# Minibinder variants against archaeal A1A0-type ATP synthase subunit F

The target was subunit F of an archaeal A1A0-type ATP synthase.

Target sequence: MRIIAIGSRVFVTSFQLAGVKGVKVESSAEALAEINKMGDTSDVGLVLLSDDIGKEIRTQLTTLRAKRPIPLIFELPSPGSKKEKVDYRALLKQILGV

Starting binder sequence: SEEELLNFWADFLAALAEVFSILAKLFKGKKVKSKKNAKRVFKIFSALANILSSFVKKKAAKTKNKEFKKRAKEFFEGHKEMTKNYKKYKKQ

Computed backbone of the complex, before any changes:
């Protein structure tokens, strides 16, 4: 089960330096397309998604999370972006059935 | 800049430490009904922590950025606590 970072070049390069594989995308539409591919044939267990991209596709991400529990999609702070609060407790409770 | 990247990593490590803390509490509280989902979630976040471990240790040892050092400490402590509580949870 793999872990993939999705975001801008800076986001992806930062994670690659830390040993996490990345997929560079130039738009939120590209990010969503990559995530959709992963549910079909992929062994990806976790997607680290920059929060500036995640906020633009929040409705689609909510639908995906309801439809399939894997990969887990975690929205994370990105360099130079406006911080958005993510409710990790609600997400983890949903995934775990609490 | 390098300071901006360190602040990014500090924020990211803080987010992970928060996730680890939440998972530690959920595993301790024994409200998680699905052992299959608990195993999946634990293994993926533990794998992430293990991938990042060398990078975070090296950076924390060399940096003078106090915020990064604090978040790195919380990251390692959170991973340890989550792991401890998961091991107790799975024995039940």
């Amino acid at each position: 089960m793999r872990i993939i970072a999705i975001g801008s070049r800076v986001f992806v390069t930062s994670f690659q330096l830390a040993g996490v594989k990345g997929v560079k995308v130039e738009s939120s539409a590209e990010a969503l397309a990559e995530i959709n591919k992963m549910g079909d044939t992929s062994d990806v267990g976790l997607v680290l998604l920059s929060d500036d991209i995640g906020k633009e596709i929040r409705t689609q991400l909510t639908t995906l999370r309801a439809k399939r529990p894997i990969p887990l999609i975690f929205e994370l702070p990105s360099p130079g972006s406006k911080k958005e609060k993510v409710d990790y407790r609600a997400l983890l409770k949903q995934i775990l059935g609490v | 800049s390098e300071e901006e990247l360190l602040n990014f990593w500090a924020d990211f490590l803080a987010a992970l430490a928060e996730v680890f803390s939440i998972l530690a509490k959920l595993f301790k509280g024994k409200k998680v009904k699905s052992k299959k989902n608990a195993k999946r979630v634990f293994k993926i976040f533990s794998a992430l922590a293990n991938i990042l471990s060398s990078f975070v240790k090296k950076k924390a040892a060399k940096t003078k950025n106090k915020e990064f050092k604090k978040r790195a400490k919380e990251f390692f402590e959170g991973h340890k606590e989550m792991t401890k509580n998961y091991k107790k949870y799975k024995k039940q």

However plausible they seem, the structures and binding effects described here were computed rather than measured.

## 1. N37K

The N37K swap in binder helix 2 was predicted to stabilize the complex, and this variant became the incumbent. Asparagine had hydrogen-bonded to the backbone of target I95, whereas lysine lay against target L96. Its longer aliphatic stem may have suited this nonpolar spot better than a short amide.

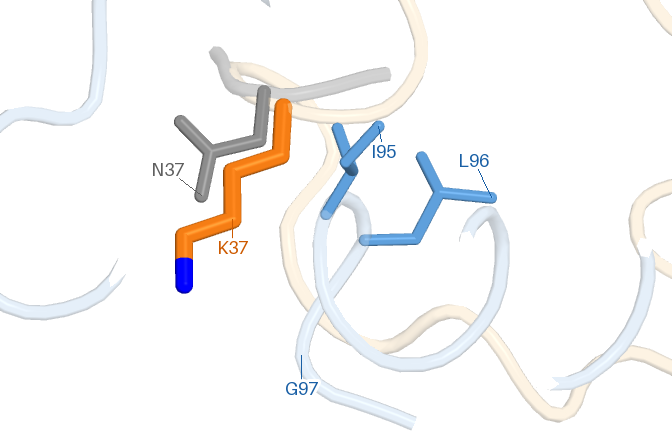
N37K beside target I95, L96 and G97, with the old side chain in gray, the new one in orange and target residues in blue. Each close-up shows one of several predicted models, with close polar atoms joined by dashes; the text goes by what most predictions agree on, which may be fewer bonds.

## 2. L23V

L23V, in binder helix 1, underperformed the incumbent in silico, so leucine stayed. Both side chains touched target L92, and the contacts offered no clear explanation. Valine is shorter and less comfortable in a helix, either of which could have mattered.

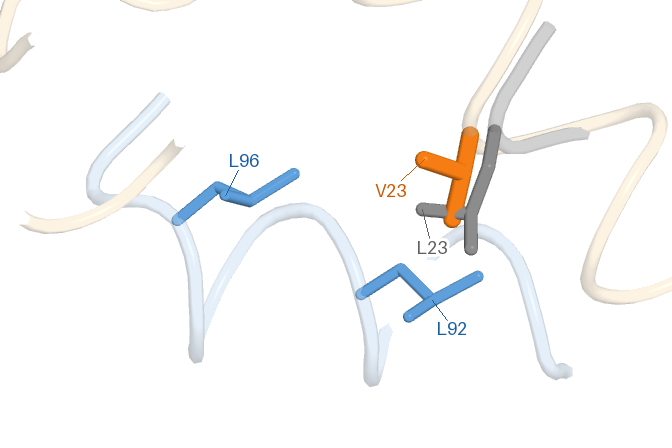
L23V with target L92 and L96.

## 3. V19A

With V19A in binder helix 1, the modelled interface improved, and the swap was kept. Valine had met target F74, Y88 and L92, while alanine reached only F74. However, binder F12 gained contact with target F11 and P77, and binder L16 with target L76. A smaller side chain may have let the helix settle more favorably.

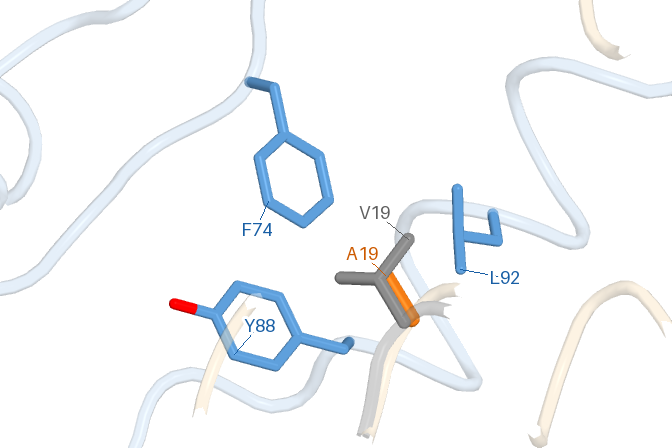
V19A among target F74, Y88 and L92.

## 4. L48Q and F55Y

Together, L48Q and F55Y in binder helix 2 gave a large predicted loss and were dropped. Glutamine retained leucine's contacts with target I3 and L46 but lost the target's own L48. Tyrosine, like phenylalanine, rested on target L17 and A18. A polar amide against hydrophobic strand residues was a plausible cause, although neither swap was tested alone.

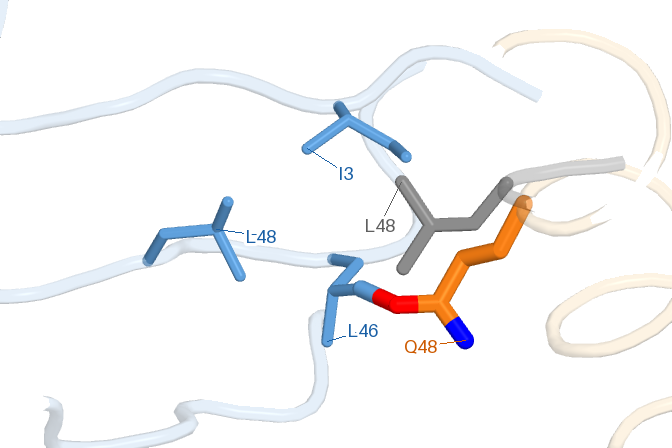
The binder's L48Q swap with target I3, L46 and L48.

## 5. L23R

By the model, L23R in helix 1 made the binder much less likely to bind, and the incumbent stood. Arginine still reached target L92, but nearby binder L26 lost target K93, and binder K31 lost target V98. A long, charged side chain probably fitted this hydrophobic site poorly and disturbed its neighbors.

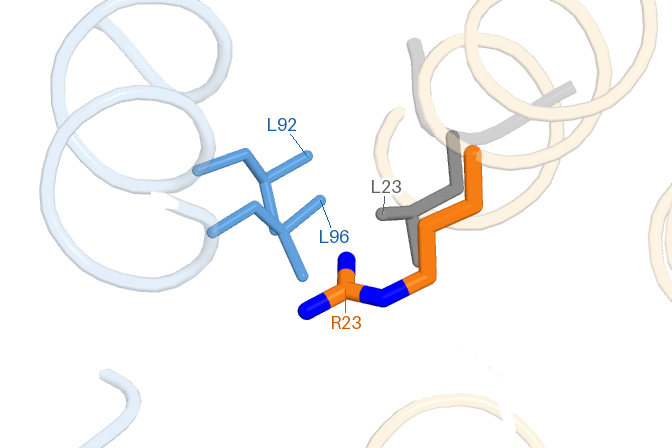
L23R near target L92 and L96.

## 6. L26W and F55V

The modelled interface deteriorated with L26W in binder helix 1 and F55V in helix 2, and neither was retained. Leucine had touched target K93, while tryptophan also spread over R89, L92, L96 and V98. Valine kept target A18 but lost L17, and binder W9 lost target F15 and A18. These losses may have outweighed the broader coverage at position 26, though the swaps' effects could not be separated.

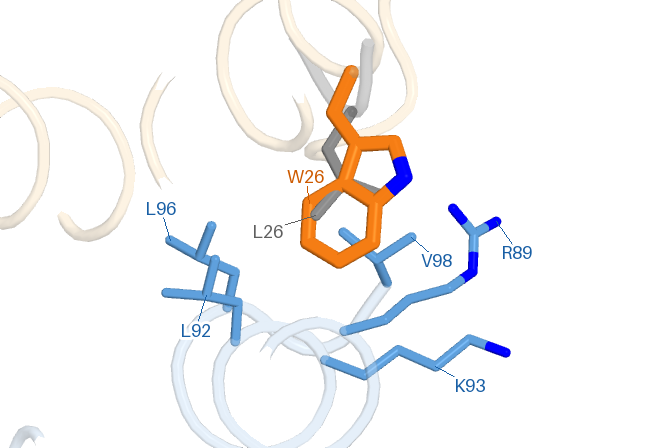
L26W with target R89, L92, K93, L96 and V98.

## 7. L52N

L52N, in binder helix 2, was predicted to destabilize the complex severely and was discarded. Leucine had only grazed target A18 and V20, and asparagine was similarly marginal, so direct contacts explained little. Leucine may have supported the binder's fold or shielded the interface edge, roles ill suited to a polar residue with low helix propensity.

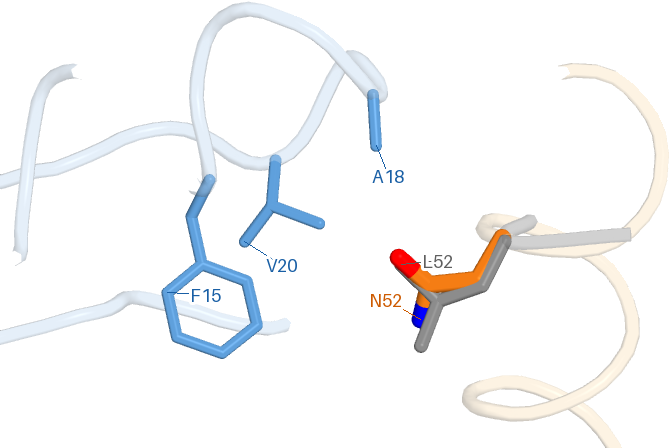
L52N alongside target F15, A18 and V20.

## 8. R40K

A predicted loss followed R40K in binder helix 2, leaving arginine in place. Both residues carried a positive charge and met I70 in a target loop. Binder K37 did lose its contact with target L96, suggesting that even this conservative swap shifted the local packing.

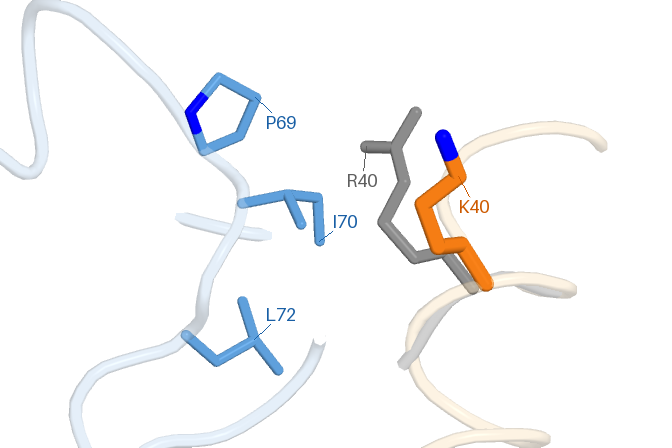
R40K with target P69, I70 and L72.

## 9. A38L

The variant carrying A38L in binder helix 2 underperformed by a wide margin in silico and was set aside. Leucine pressed against target L96, which alanine had scarcely reached. Contacts also shifted along binder helix 1, where some formed but W9, D11 and F12 lost target S14, P77 and F11, respectively. The added bulk may have changed how the whole binder sat.

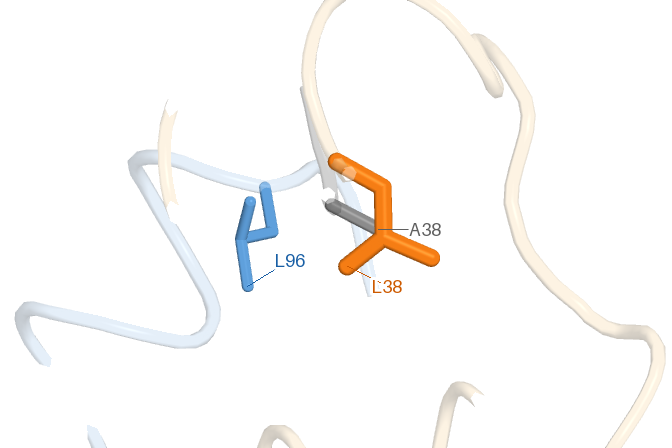
A38L next to target L96.

## 10. E18N

E18N in helix 1 left the binder less likely to bind, by the model, so glutamate remained. It had lain against target Y88, whereas asparagine only brushed Y88 and V86. The shorter side chain apparently lacked the reach, and losing the charge or weakening the helix may also have contributed.

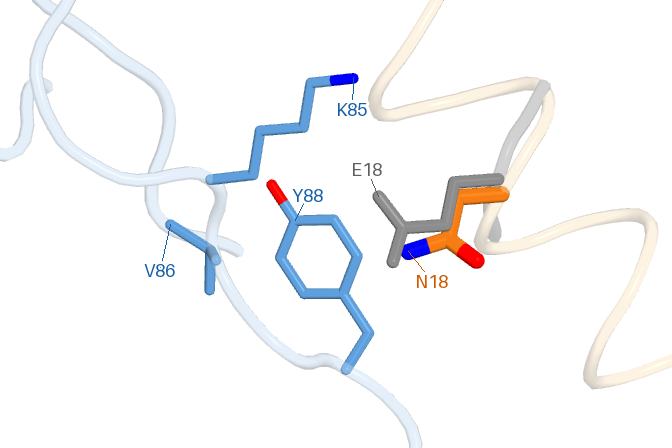
E18N near target K85, V86 and Y88.

## 11. W9L and V32L

Pairing W9L in binder helix 1 with V32L in the following loop was predicted to destabilize the complex, and the incumbent held. Tryptophan had covered target S14, F15 and A18, while leucine made only faint contact with S14. Position 32 touched target L96 either way. Removing the broad aromatic ring seemed the likelier cause, but no variant isolated it.

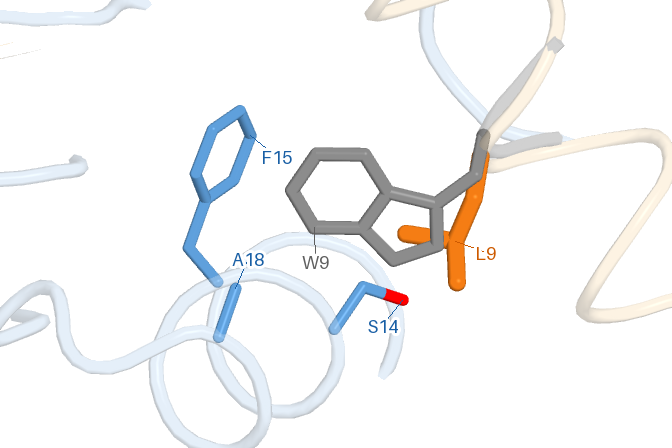
W9L with target S14, F15 and A18.

## 12. A19M

With A19M in binder helix 1, the modelled interface deteriorated sharply, and alanine was retained. Methionine kept target F74 and regained Y88 and L92, the partners valine once had. Meanwhile, binder F12 lost target F11 and P77, the contacts it had gained with alanine. Both swaps at position 19 thus suggested that bulk here cost contacts elsewhere on the helix.

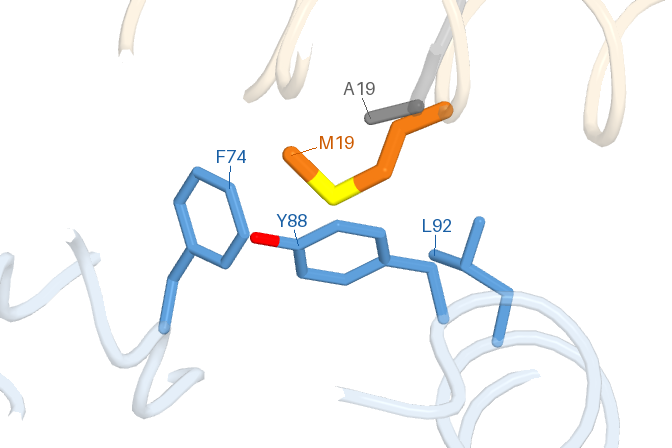
A19M among target F74, Y88 and L92.

## 13. L16I and K37M

The combination of L16I in binder helix 1 and K37M in helix 2 outperformed the incumbent in silico and replaced it. Leucine had rested on target L76, while isoleucine only skimmed F74 and L76. Methionine kept lysine's contact with target L96 and added P69 and I95. An uncharged, flexible side chain plausibly suited that nonpolar patch, although the predicted gain belonged to the pair.

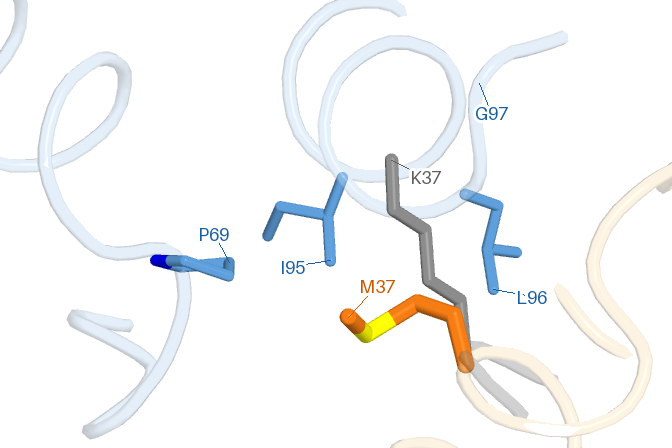
K37M with target P69, I95, L96 and G97.

## 14. V32A

V32A, in the binder loop, brought a predicted loss against the new incumbent and was not kept. Valine had spanned target L96 and V98, but alanine met only L96. A methyl group was probably too small to cover this hydrophobic end of the target chain.

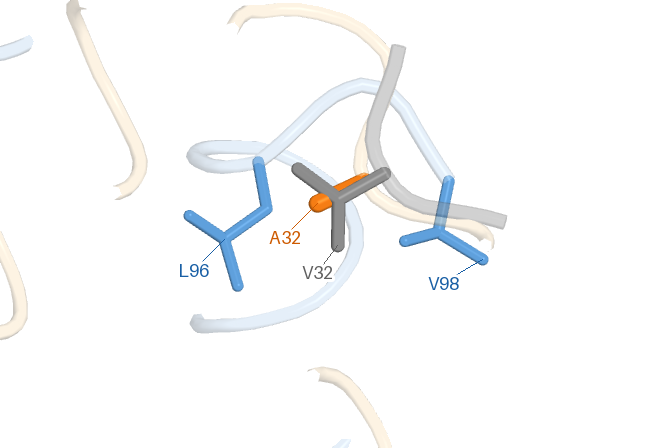
V32A beside target L96 and V98.

## 15. A15L and R40N

With A15L in helix 1 and R40N in helix 2, the binder was less likely to bind, by the model, and both swaps were dropped. Leucine met target Y88, as alanine had, while position 40 traded target I70 for M1. Binder L5 also lost target S14 and L17. Crowding at position 15 or shorter reach at position 40 could have been responsible.

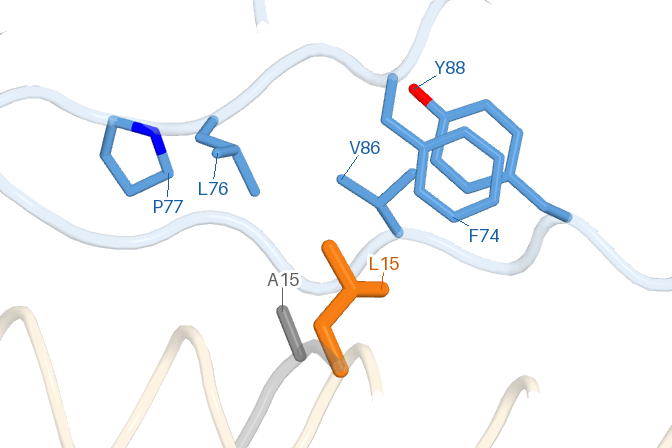
A15L with target F74, L76, P77, V86 and Y88.

## 16. I16K and I44Y

I16K in binder helix 1 plus I44Y in helix 2 was predicted to destabilize the complex greatly, so the incumbent stayed. Lysine lay against target F74, which isoleucine had hardly reached. Tyrosine kept target M1, G45 and L72 but lost L46. A charge against hydrophobic strands, an oversized ring, or both may have caused the decline.

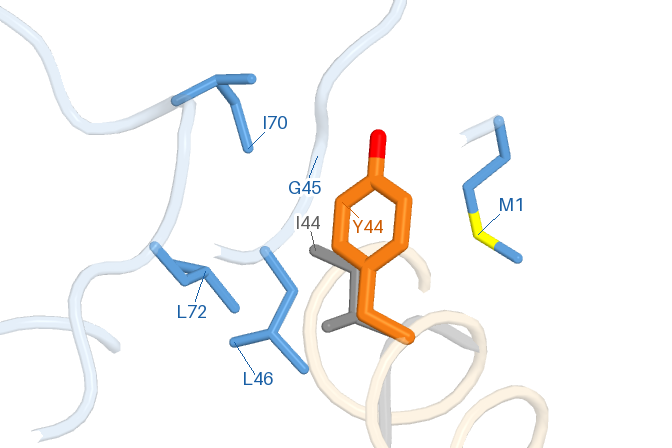
I44Y near target M1, G45, L46, I70 and L72.

## The final design and what the predictions favored

Variant 13 was the best overall and far outperformed the starting design in silico. It carried L16I, V19A and N37M, the last by way of lysine.

Final binder sequence: SEEELLNFWADFLAAIAEAFSILAKLFKGKKVKSKKMAKRVFKIFSALANILSSFVKKKAAKTKNKEFKKRAKEFFEGHKEMTKNYKKYKKQ

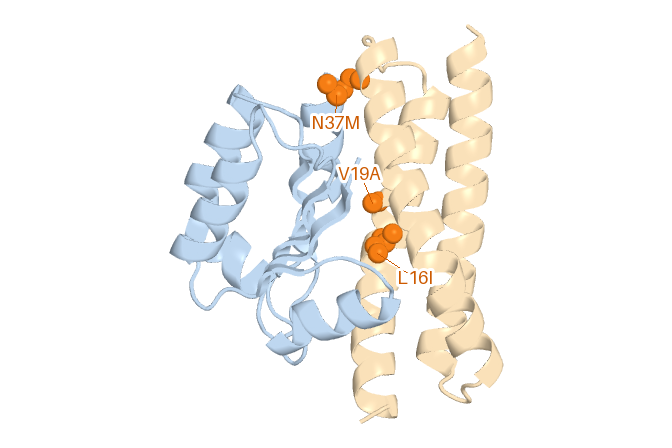
The whole final complex, with the target in pale blue, the binder in pale orange and side chains that differ from the start as orange spheres.

The predictions favored a largely hydrophobic binder face with carefully matched side-chain sizes. On helix 1, aromatic F8, W9 and F12 covered the target's V10 to A18 region and its P77 to P79 loop, while aliphatic I22, L23 and L26 gathered around target L92. Binder position 19 did best as alanine, and position 18 preferred glutamate to asparagine beside target Y88.

Beyond that helix, the preferred design placed nonpolar V32, M37 and V41 around target L96, with binder R40 against target I70. Hydrophobic binder residues I44, F45 and L48 covered the target's strands, and aromatic F55 met target L17 and A18. Binder L52 was favored over asparagine despite little direct contact.

The predictions argued against bulk at binder positions 19 and 38, shortening at 23 and 32, charge at 23 and polarity at 52. Less directly, paired swaps cautioned against shrinking binder W9 or F55, enlarging I44, or placing polar groups at 16 and 48. Extra contacts at a single position did not reliably bring a predicted gain, particularly when contacts elsewhere were lost.